User: Which surface of the target does this antibody Fv cover? The target is an AsnC family protein from Bacillota, possibly just one domain of it.

Target: MQKQILEILSEDNQCSARKIAEQIGVSSRSIESNIKKLKGYGMLTRHGSARSGYWKVEIYRELP

Starting design: VH: QVQLVQSGAEVKKPGASVKVSCKGSGYGSSIKRIHWVRQAPGQRLEWIGEINSSIGETKYNQKFKGRVTLTVDISASTAYMELSSLRSEDTAVYYCARFKLLKGFDIWGQGTLVTVSS VL: DVVMTQSPLSLPVTPGEPASISCRSSQSLINMFGVTLLNWYLQKPGQSPQLLIYGASNRASGVPDRFSGSGSGTDFTLKISRVEAEDVGVYYCMQDYSYVFTFGQGTKVEIK

Predicted starting complex, target first:
Amino acid sequence: MQKQILEILSEDNQCSARKIAEQIGVSSRSIESNIKKLKGYGMLTRHGSARSGYWKVEIYRELP
Amino acid sequence: QVQLVQSGAEVKKPGASVKVSCKGSGYGSSIKRIHWVRQAPGQRLEWIGEINSSIGETKYNQKFKGRVTLTVDISASTAYMELSSLRSEDTAVYYCARFKLLKGFDIWGQGTLVTVSS
Amino acid sequence: DVVMTQSPLSLPVTPGEPASISCRSSQSLINMFGVTLLNWYLQKPGQSPQLLIYGASNRASGVPDRFSGSGSGTDFTLKISRVEAEDVGVYYCMQDYSYVFTFGQGTKVEIK
């Protein structure tokens, strides 16, 4: 599920949790819970305002 | 069907600049996140950088040390790579490519030969 | 940078025979999802590279099932079960685990 969320948000960085839930076939609450976890891991960051915000997906490592 | 079509071959002198274009076409937006890769004659493929215009970010291979500038014109569905202070070692075919998260480069432009000779 | 090392660099083959190409990375390519971030590309003569394999073992869309990828961690293999004339070209492994993304030297497959 978390990989699917990242794949969707990498293609459409303004996709709502509801639309992600419809696309995957799960509840919006489940998507919101996993988005919170992905934010905690540092893989998703919310940018901009609440209305015009977007997601940044970051899963590739930088070299030291 | 998604395609990336690049500008034609260029011949340049050392110290000049070159700007290669990469136009996306087909269903969906393919131009918002574009990578650039080059291949010198007989050499391996080399990653140049990435532009993600959806979030306004670029990443560069530090080997090019500020000689590369990546841009996108969204309205024209065209990505650009500009390489300045050209050297003979920069003679290569330059590719643009679309990257998919966890899946790699699934669509490549046809390549643009840049020849740097005195 | 993550160093990618291929062997052999030249692989003459007879049509109908199997072929095997090795790729080694200087560090593990397994991410926190357990995904191995290793791709294989084929560059046919005069063409752009084309994706064959992603995630070490997943065939890209339209790639014949005679192509298979395997390996984990740092050691990877591309196999062609029965080489066809259209399979000639240079094969590259690439890591998309960390920036800067890096390629192997290439393996030139040609008909002998």
């Amino acid at each position: 599920m978390q990989k699917q969320i990242l794949e969707i948000l990498s293609e459409d960085n303004q996709c709502s949790a509801r639309k992600i839930a419809e696309q995957i076939g799960v509840s919006s609450r489940s998507i919101e819970s996993n988005i919170k976890k992905l934010k905690g891991y540092g893989m998703l960051t919310r940018h901009g305002s609440a209305r015009s915000g977007y997601w940044k997906v970051e899963i590739y490592r930088e070299l030291p | 069907q998604v395609q990336l079509v690049q500008s034609g071959a260029e011949v340049k002198k050392p110290g000049a600049s070159v700007k290669v274009s990469c136009k996306g076409s087909g269903y969906g937006s393919s131009i918002k996140r574009i990578h650039w890769v080059r291949q010198a004659p007989g050499q391996r493929l080399e990653w140049i950088g990435e532009i993600n215009s959806s979030i306004g970010e670029t990443k560069y291979n530090q080997k090019f040390k500020g000689r590369v500038t990546l841009t996108v014109d969204i309205s024209a569905s065209t990505a650009y790579m500009e390489l300045s202070s050209l050297r003979s070692e920069d003679t290569a075919v330059y590719y643009c490519a679309r990257f998919k998260l966890l899946k790699g480069f699934d669509i490549w432009g046809q390549g643009t030969l840049v020849t740097v000779s005195s | 940078d993550v160093v990618m090392t291929q062997s052999p660099l030249s692989l003459p083959v007879t049509p109908g025979e199997p072929a095997s190409i090795s790729c080694r990375s200087s560090q593990s390519l397994i991410n926190m999802f357990g995904v191995t971030l290793l791709n294989w590309y084929l560059q046919k003569p005069g063409q752009s590279p084309q994706l064959l394999i992603y995630g070490a073992s997943n065939r890209a869309s339209g790639v014949p099932d005679r192509f298979s990828g395997s390996g984990s961690g740092t050691d990877f293999t591309l196999k062609i079960s029965r080489v066809e004339a259209e399979d000639v070209g240079v094969y590259y492994c690439m890591q998309d685990y960390s920036y800067v993304f890096t390629f192997g030297q290439g393996t030139k497959v040609e008909i002998k």

Model: It covers a helical face near the N-terminus, a neighbouring patch around M43, and the stretch from Y54 to L63, where hydrophobic and charged side chains mingle. Numbering is sequential along each chain and follows no antibody scheme. All structures and binding effects here are model predictions, untested by experiment.

User: What happens with light-chain Y to F at both positions 97 and 99?

Model: These CDR-L3 tyrosines both form backbone hydrogen bonds with target R61, and Y99 also contacts target Y60, E62 and L63. The variant ranks lower than the start and is dropped. It has no reliable predicted pose, so neither missing hydroxyl can be singled out.

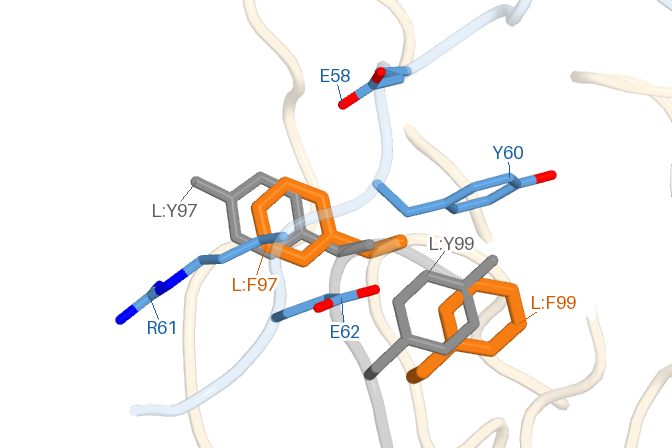
Light-chain Y to F at positions 97 and 99, with old side chains gray, new ones orange, and target E58, Y60, R61 and E62 blue. Only one of the repeated predictions is pictured each time, with dashes for its possible hydrogen bonds; the discussion ignores those that don't recur across predictions.

User: And light-chain F to I at position 33?

Model: F33, in CDR-L1, rests against target K3, L6, L38 and M43. This variant outperforms the start in silico and becomes the best design so far. Isoleucine keeps K3 and M43 but trades the others for target Q2 and Y41. A smaller, branched side chain may fit this patch better, although some contacts elsewhere disappear.

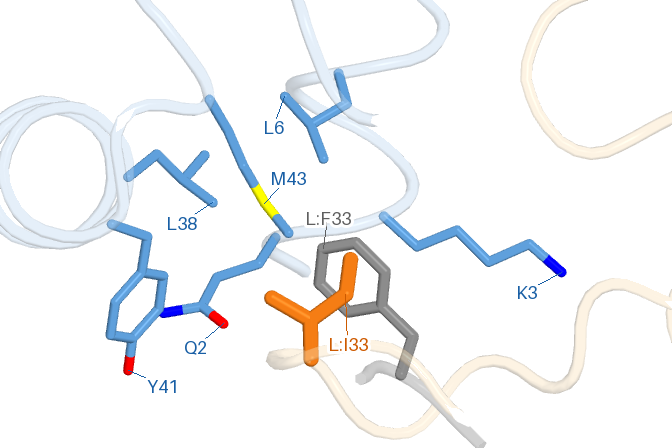
Light-chain F to I at position 33, among target Q2, K3, L6, L38, Y41 and M43.

User: What about heavy-chain S to I at position 54 with light-chain Y to N at position 99?

Model: S54 grazes target N13, while Y99 meets target Y60 and the backbone of R61 and L63. The ranking hardly moves, so neither mutation is kept. Isoleucine leans on N13, and asparagine holds R61 and reaches target E62 but loses Y60 and L63. Gains and losses may cancel.

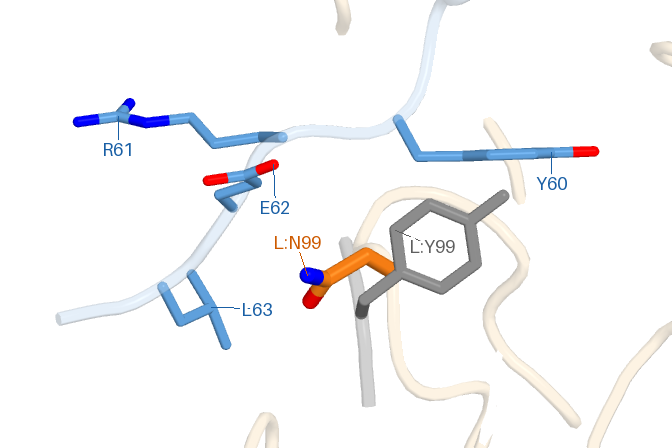
Light-chain Y to N at position 99, beside target Y60 through L63.

User: Suppose heavy-chain S to G at position 54 accompanies light-chain I to L at position 33?

Model: S54 only brushes target N13, and I33 touches target Q2, K3, Y41 and M43. The pair roughly ties the best design so far, which stays. The glycine backbone hydrogen-bonds to N13, perhaps offsetting a leucine that retains only M43.

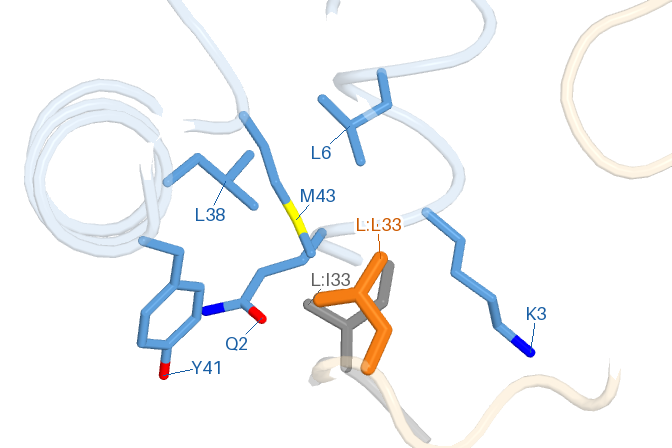
Light-chain I to L at position 33, near target Q2, K3, Y41 and M43.

User: How does heavy-chain K to R at position 100 fare?

Model: K100, in CDR-H3, forms a salt bridge with target E11. The variant ranks about the same and is set aside. Arginine keeps the bridge and lies against E11, suggesting either positive side chain serves.

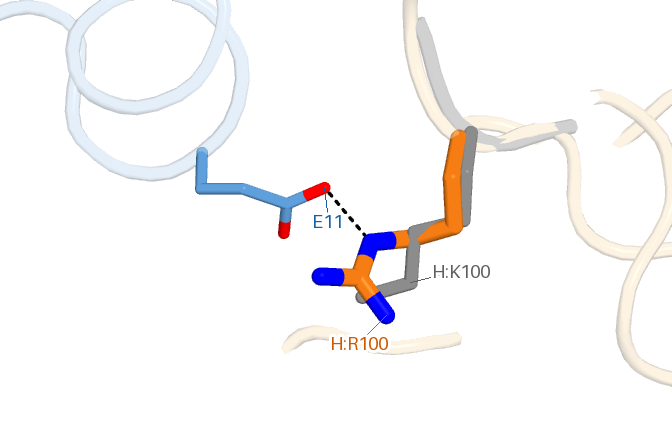
Heavy-chain K to R at position 100, beside target E11.

User: And heavy-chain L to Q at position 101 with K to Y at position 103?

Model: L101 sits among target L6, S10, V57, I59 and Y60, and K103 skims target E7. The result is level, so neither carries forward. Glutamine hydrogen-bonds to S10 and tyrosine to E7. Those gains may be balanced by losing contact with L6 and V57, along with the bridge from heavy-chain K100 to target E11.

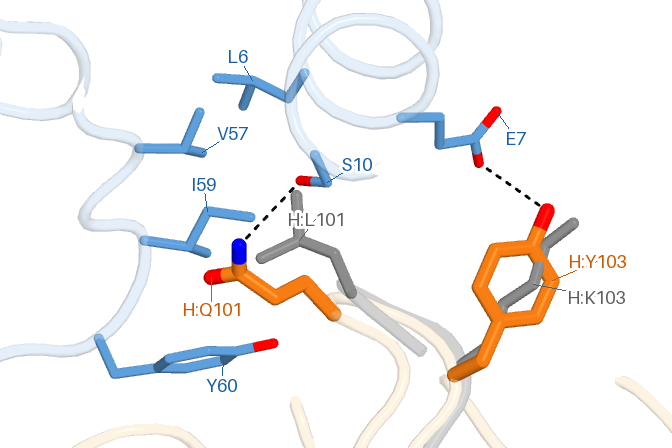
Heavy-chain L to Q at position 101 and K to Y at position 103, with target E7, S10, I59 and Y60.

User: What of heavy-chain I to L at position 55 plus light-chain F to I at position 101?

Model: I55 lies against target Y54 and K56, and F101 against target Y60. This combination underperforms in silico and is discarded. Leucine preserves its contacts, but the new isoleucine loses Y60, as do heavy-chain L101 and the backbone bond from heavy-chain L102. The missing aromatic ring is the likelier cause, though the pair cannot establish that.

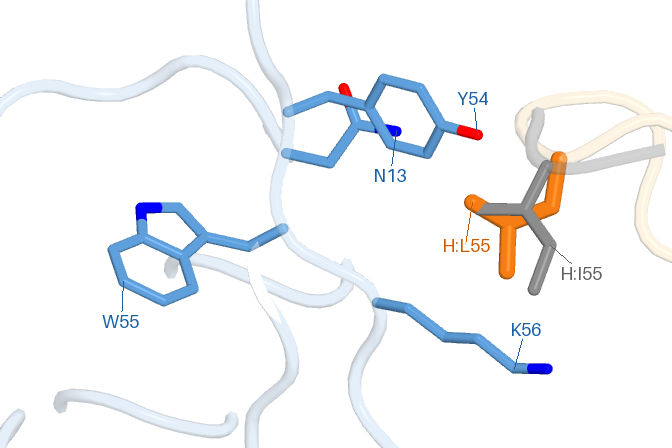
Heavy-chain I to L at position 55, near target N13, Y54, W55 and K56.

User: What does light-chain I to L at position 33 do alone?

Model: I33 contacts target Q2, K3, Y41 and M43. The rank is essentially unchanged, and isoleucine stays. Leucine keeps Y41 and M43, suggesting that this hydrophobic part of the patch accepts either shape.

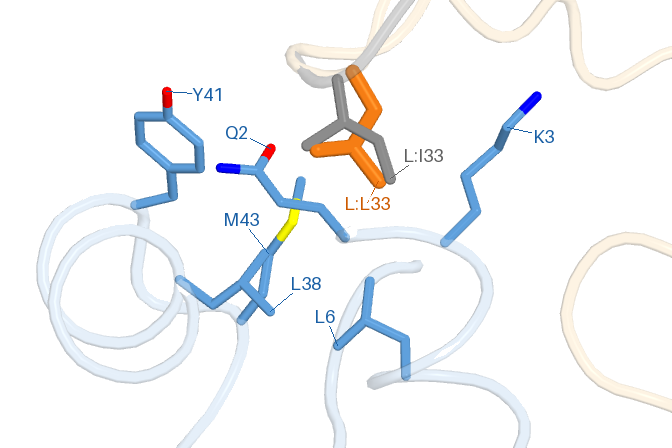
Light-chain I to L at position 33, with target Q2, K3, Y41 and M43.

User: And heavy-chain R to L at position 33 with F to M at position 99?

Model: R33 just reaches target Y60, while F99 presses against it. The variant draws level with the best design so far without replacing it. Leucine makes no lasting contact, but methionine still meets Y60 and may stand in for the ring.

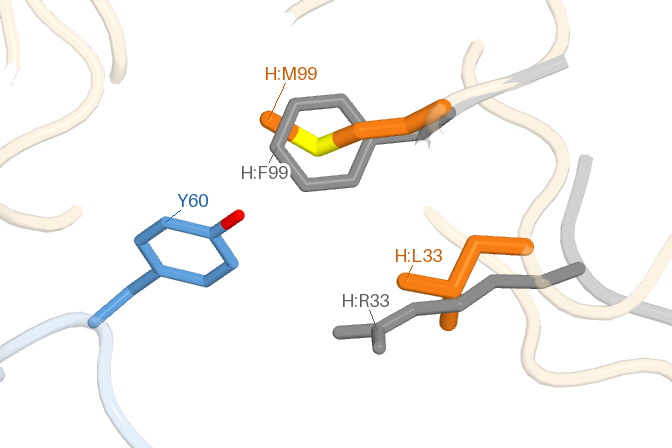
Heavy-chain R to L at position 33 and F to M at position 99, around target Y60.

User: How about heavy-chain G to N at position 56?

Model: G56 has no stable contact with the target. The ranking holds steady, and glycine remains. Asparagine finds no partner either, which probably explains the indifference.

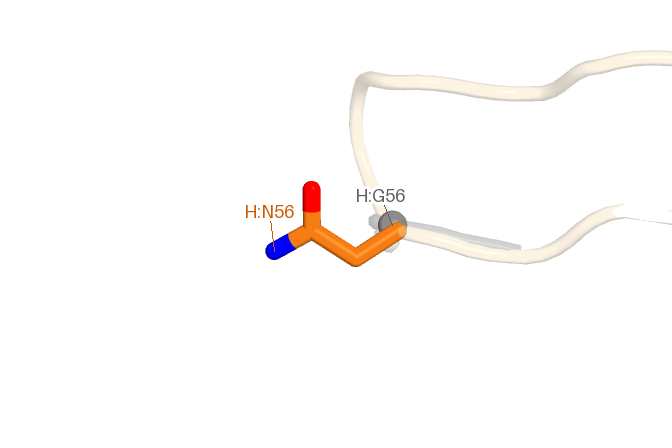
Heavy-chain G to N at position 56, with no target residue close enough to draw.

User: What follows from light-chain L to Y at position 37?

Model: L37 touches target Y60. The mutation ranks lower and is rejected. Tyrosine keeps Y60 and adds contact with target I59, including a hydrogen bond to its backbone, so the contacts do not explain the drop.

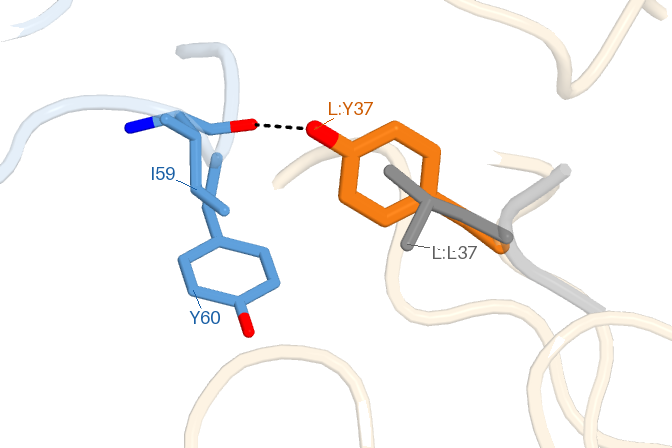
Light-chain L to Y at position 37, beside target I59 and Y60.

User: And heavy-chain K to N at position 100 with light-chain S to V at position 98?

Model: K100 pairs with target E11, and S98 contacts target R61 and L63. This variant ranks far lower, leaving the best design so far in place. Neutral asparagine scarcely reaches E11, valine keeps only L63, and heavy-chain L102 loses its backbone bond to target Y60. The lost salt bridge plausibly matters despite new contacts elsewhere, but neither mutation is isolated.

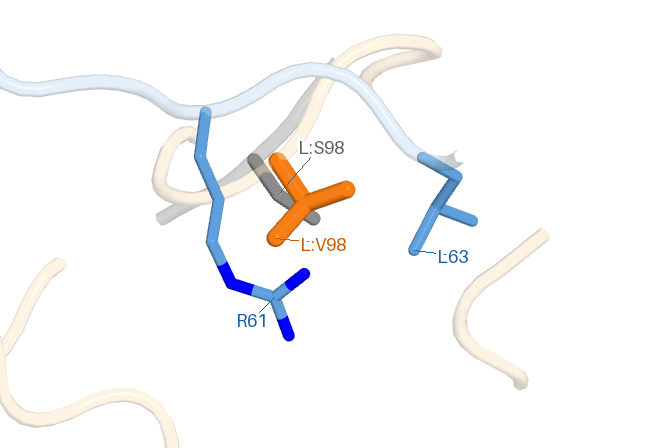
Light-chain S to V at position 98, near target R61 and L63.

User: What about heavy-chain K to R at position 103?

Model: K103 makes only glancing contact with target E7. There is no real change in rank, so lysine stays. Arginine forms a salt bridge with E7, whose benefit may be offset by the cost of shedding water.

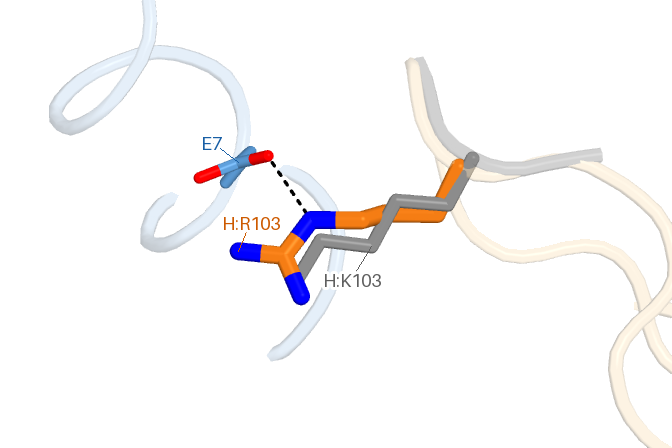
Heavy-chain K to R at position 103, beside target E7.

User: How do heavy-chain L to Y at position 101 and L to I at position 102 fare?

Model: L101 touches target L6, S10, V57, I59 and Y60. L102 touches target K3 and I59, and its backbone bonds to Y60. Together the mutations rank higher, giving a new best design so far. Tyrosine gives up only L6, while isoleucine adds target E7. Heavy-chain R33 and K103 gain salt bridges to target E11 and E7 respectively, so the loop may seat better, though neither mutation earns separate credit.

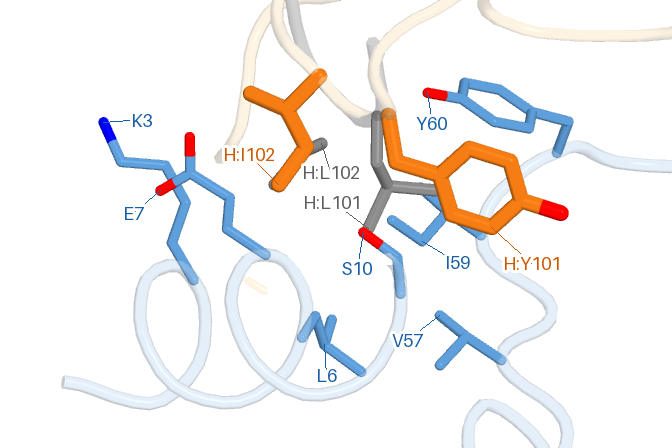
Heavy-chain L to Y at position 101 and L to I at position 102, with target K3, E7, S10, I59 and Y60.

User: And heavy-chain Y to I at position 101 with light-chain Y to R at position 99?

Model: Y101 meets target S10, V57, I59 and Y60, while Y99 meets Y60 and the backbone of target R61. The variant outperforms the best design so far in silico, and both mutations are kept. Isoleucine contacts target L6, E7, S10 and Y60. Arginine preserves the contacts of Y99, adds a backbone bond to target L63, and forms salt bridges with target E58 and E62. Matching that acidic pair may outweigh the loss of the heavy-chain R33 bridge, but either mutation could contribute.

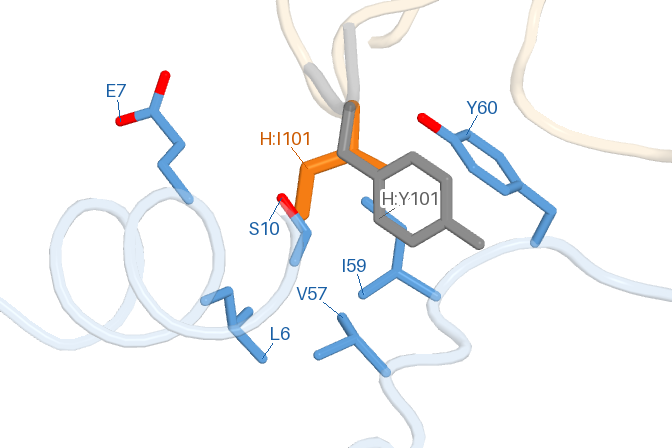
Heavy-chain Y to I at position 101, among target L6, E7, S10, V57, I59 and Y60.

User: Which design ranks highest overall?

Model: That one, which ranks far higher than the start, with a moderately confident predicted interface. It carries heavy-chain L to I at positions 101 and 102, and light-chain F to I at position 33 and Y to R at position 99.

Final design: VH: QVQLVQSGAEVKKPGASVKVSCKGSGYGSSIKRIHWVRQAPGQRLEWIGEINSSIGETKYNQKFKGRVTLTVDISASTAYMELSSLRSEDTAVYYCARFKIIKGFDIWGQGTLVTVSS VL: DVVMTQSPLSLPVTPGEPASISCRSSQSLINMIGVTLLNWYLQKPGQSPQLLIYGASNRASGVPDRFSGSGSGTDFTLKISRVEAEDVGVYYCMQDYSRVFTFGQGTKVEIK

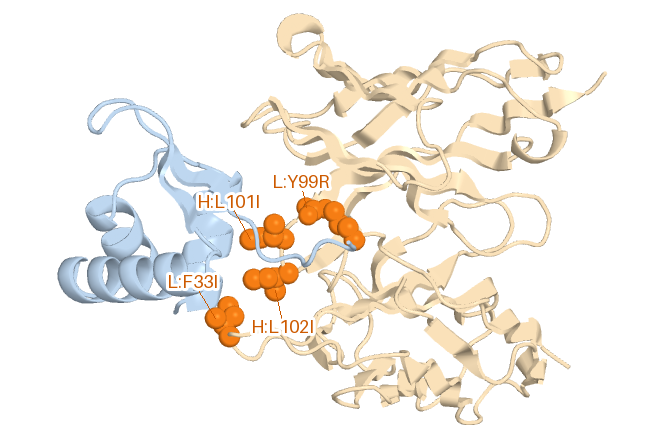
The final complex, with the target pale blue, the binder pale orange, and side chains that differ from the start as orange spheres.

User: What does this target want from a binder?

Model: The predictions favor hydrophobic side chains around target Y60, supplied by heavy-chain F99 and I101 and light-chain L37 and F101. Backbone bonds from heavy-chain 102 and light-chain 97 and 99 hold the same stretch, and heavy-chain I55 covers target Y54 and K56. They also favor isoleucine or leucine at light-chain 33 against target Y41 and M43, and a positive charge at heavy-chain 100 facing target E11. Arginine at light-chain 99, facing target E58 and E62, and isoleucines at heavy-chain 101 and 102 are supported only through paired mutations.

The predictions disfavor tyrosine at light-chain 37, phenylalanine at both light-chain 97 and 99, and the combinations that remove the light-chain F101 ring or the heavy-chain K100 charge. An extra hydrogen bond or salt bridge does not by itself ensure stronger predicted binding.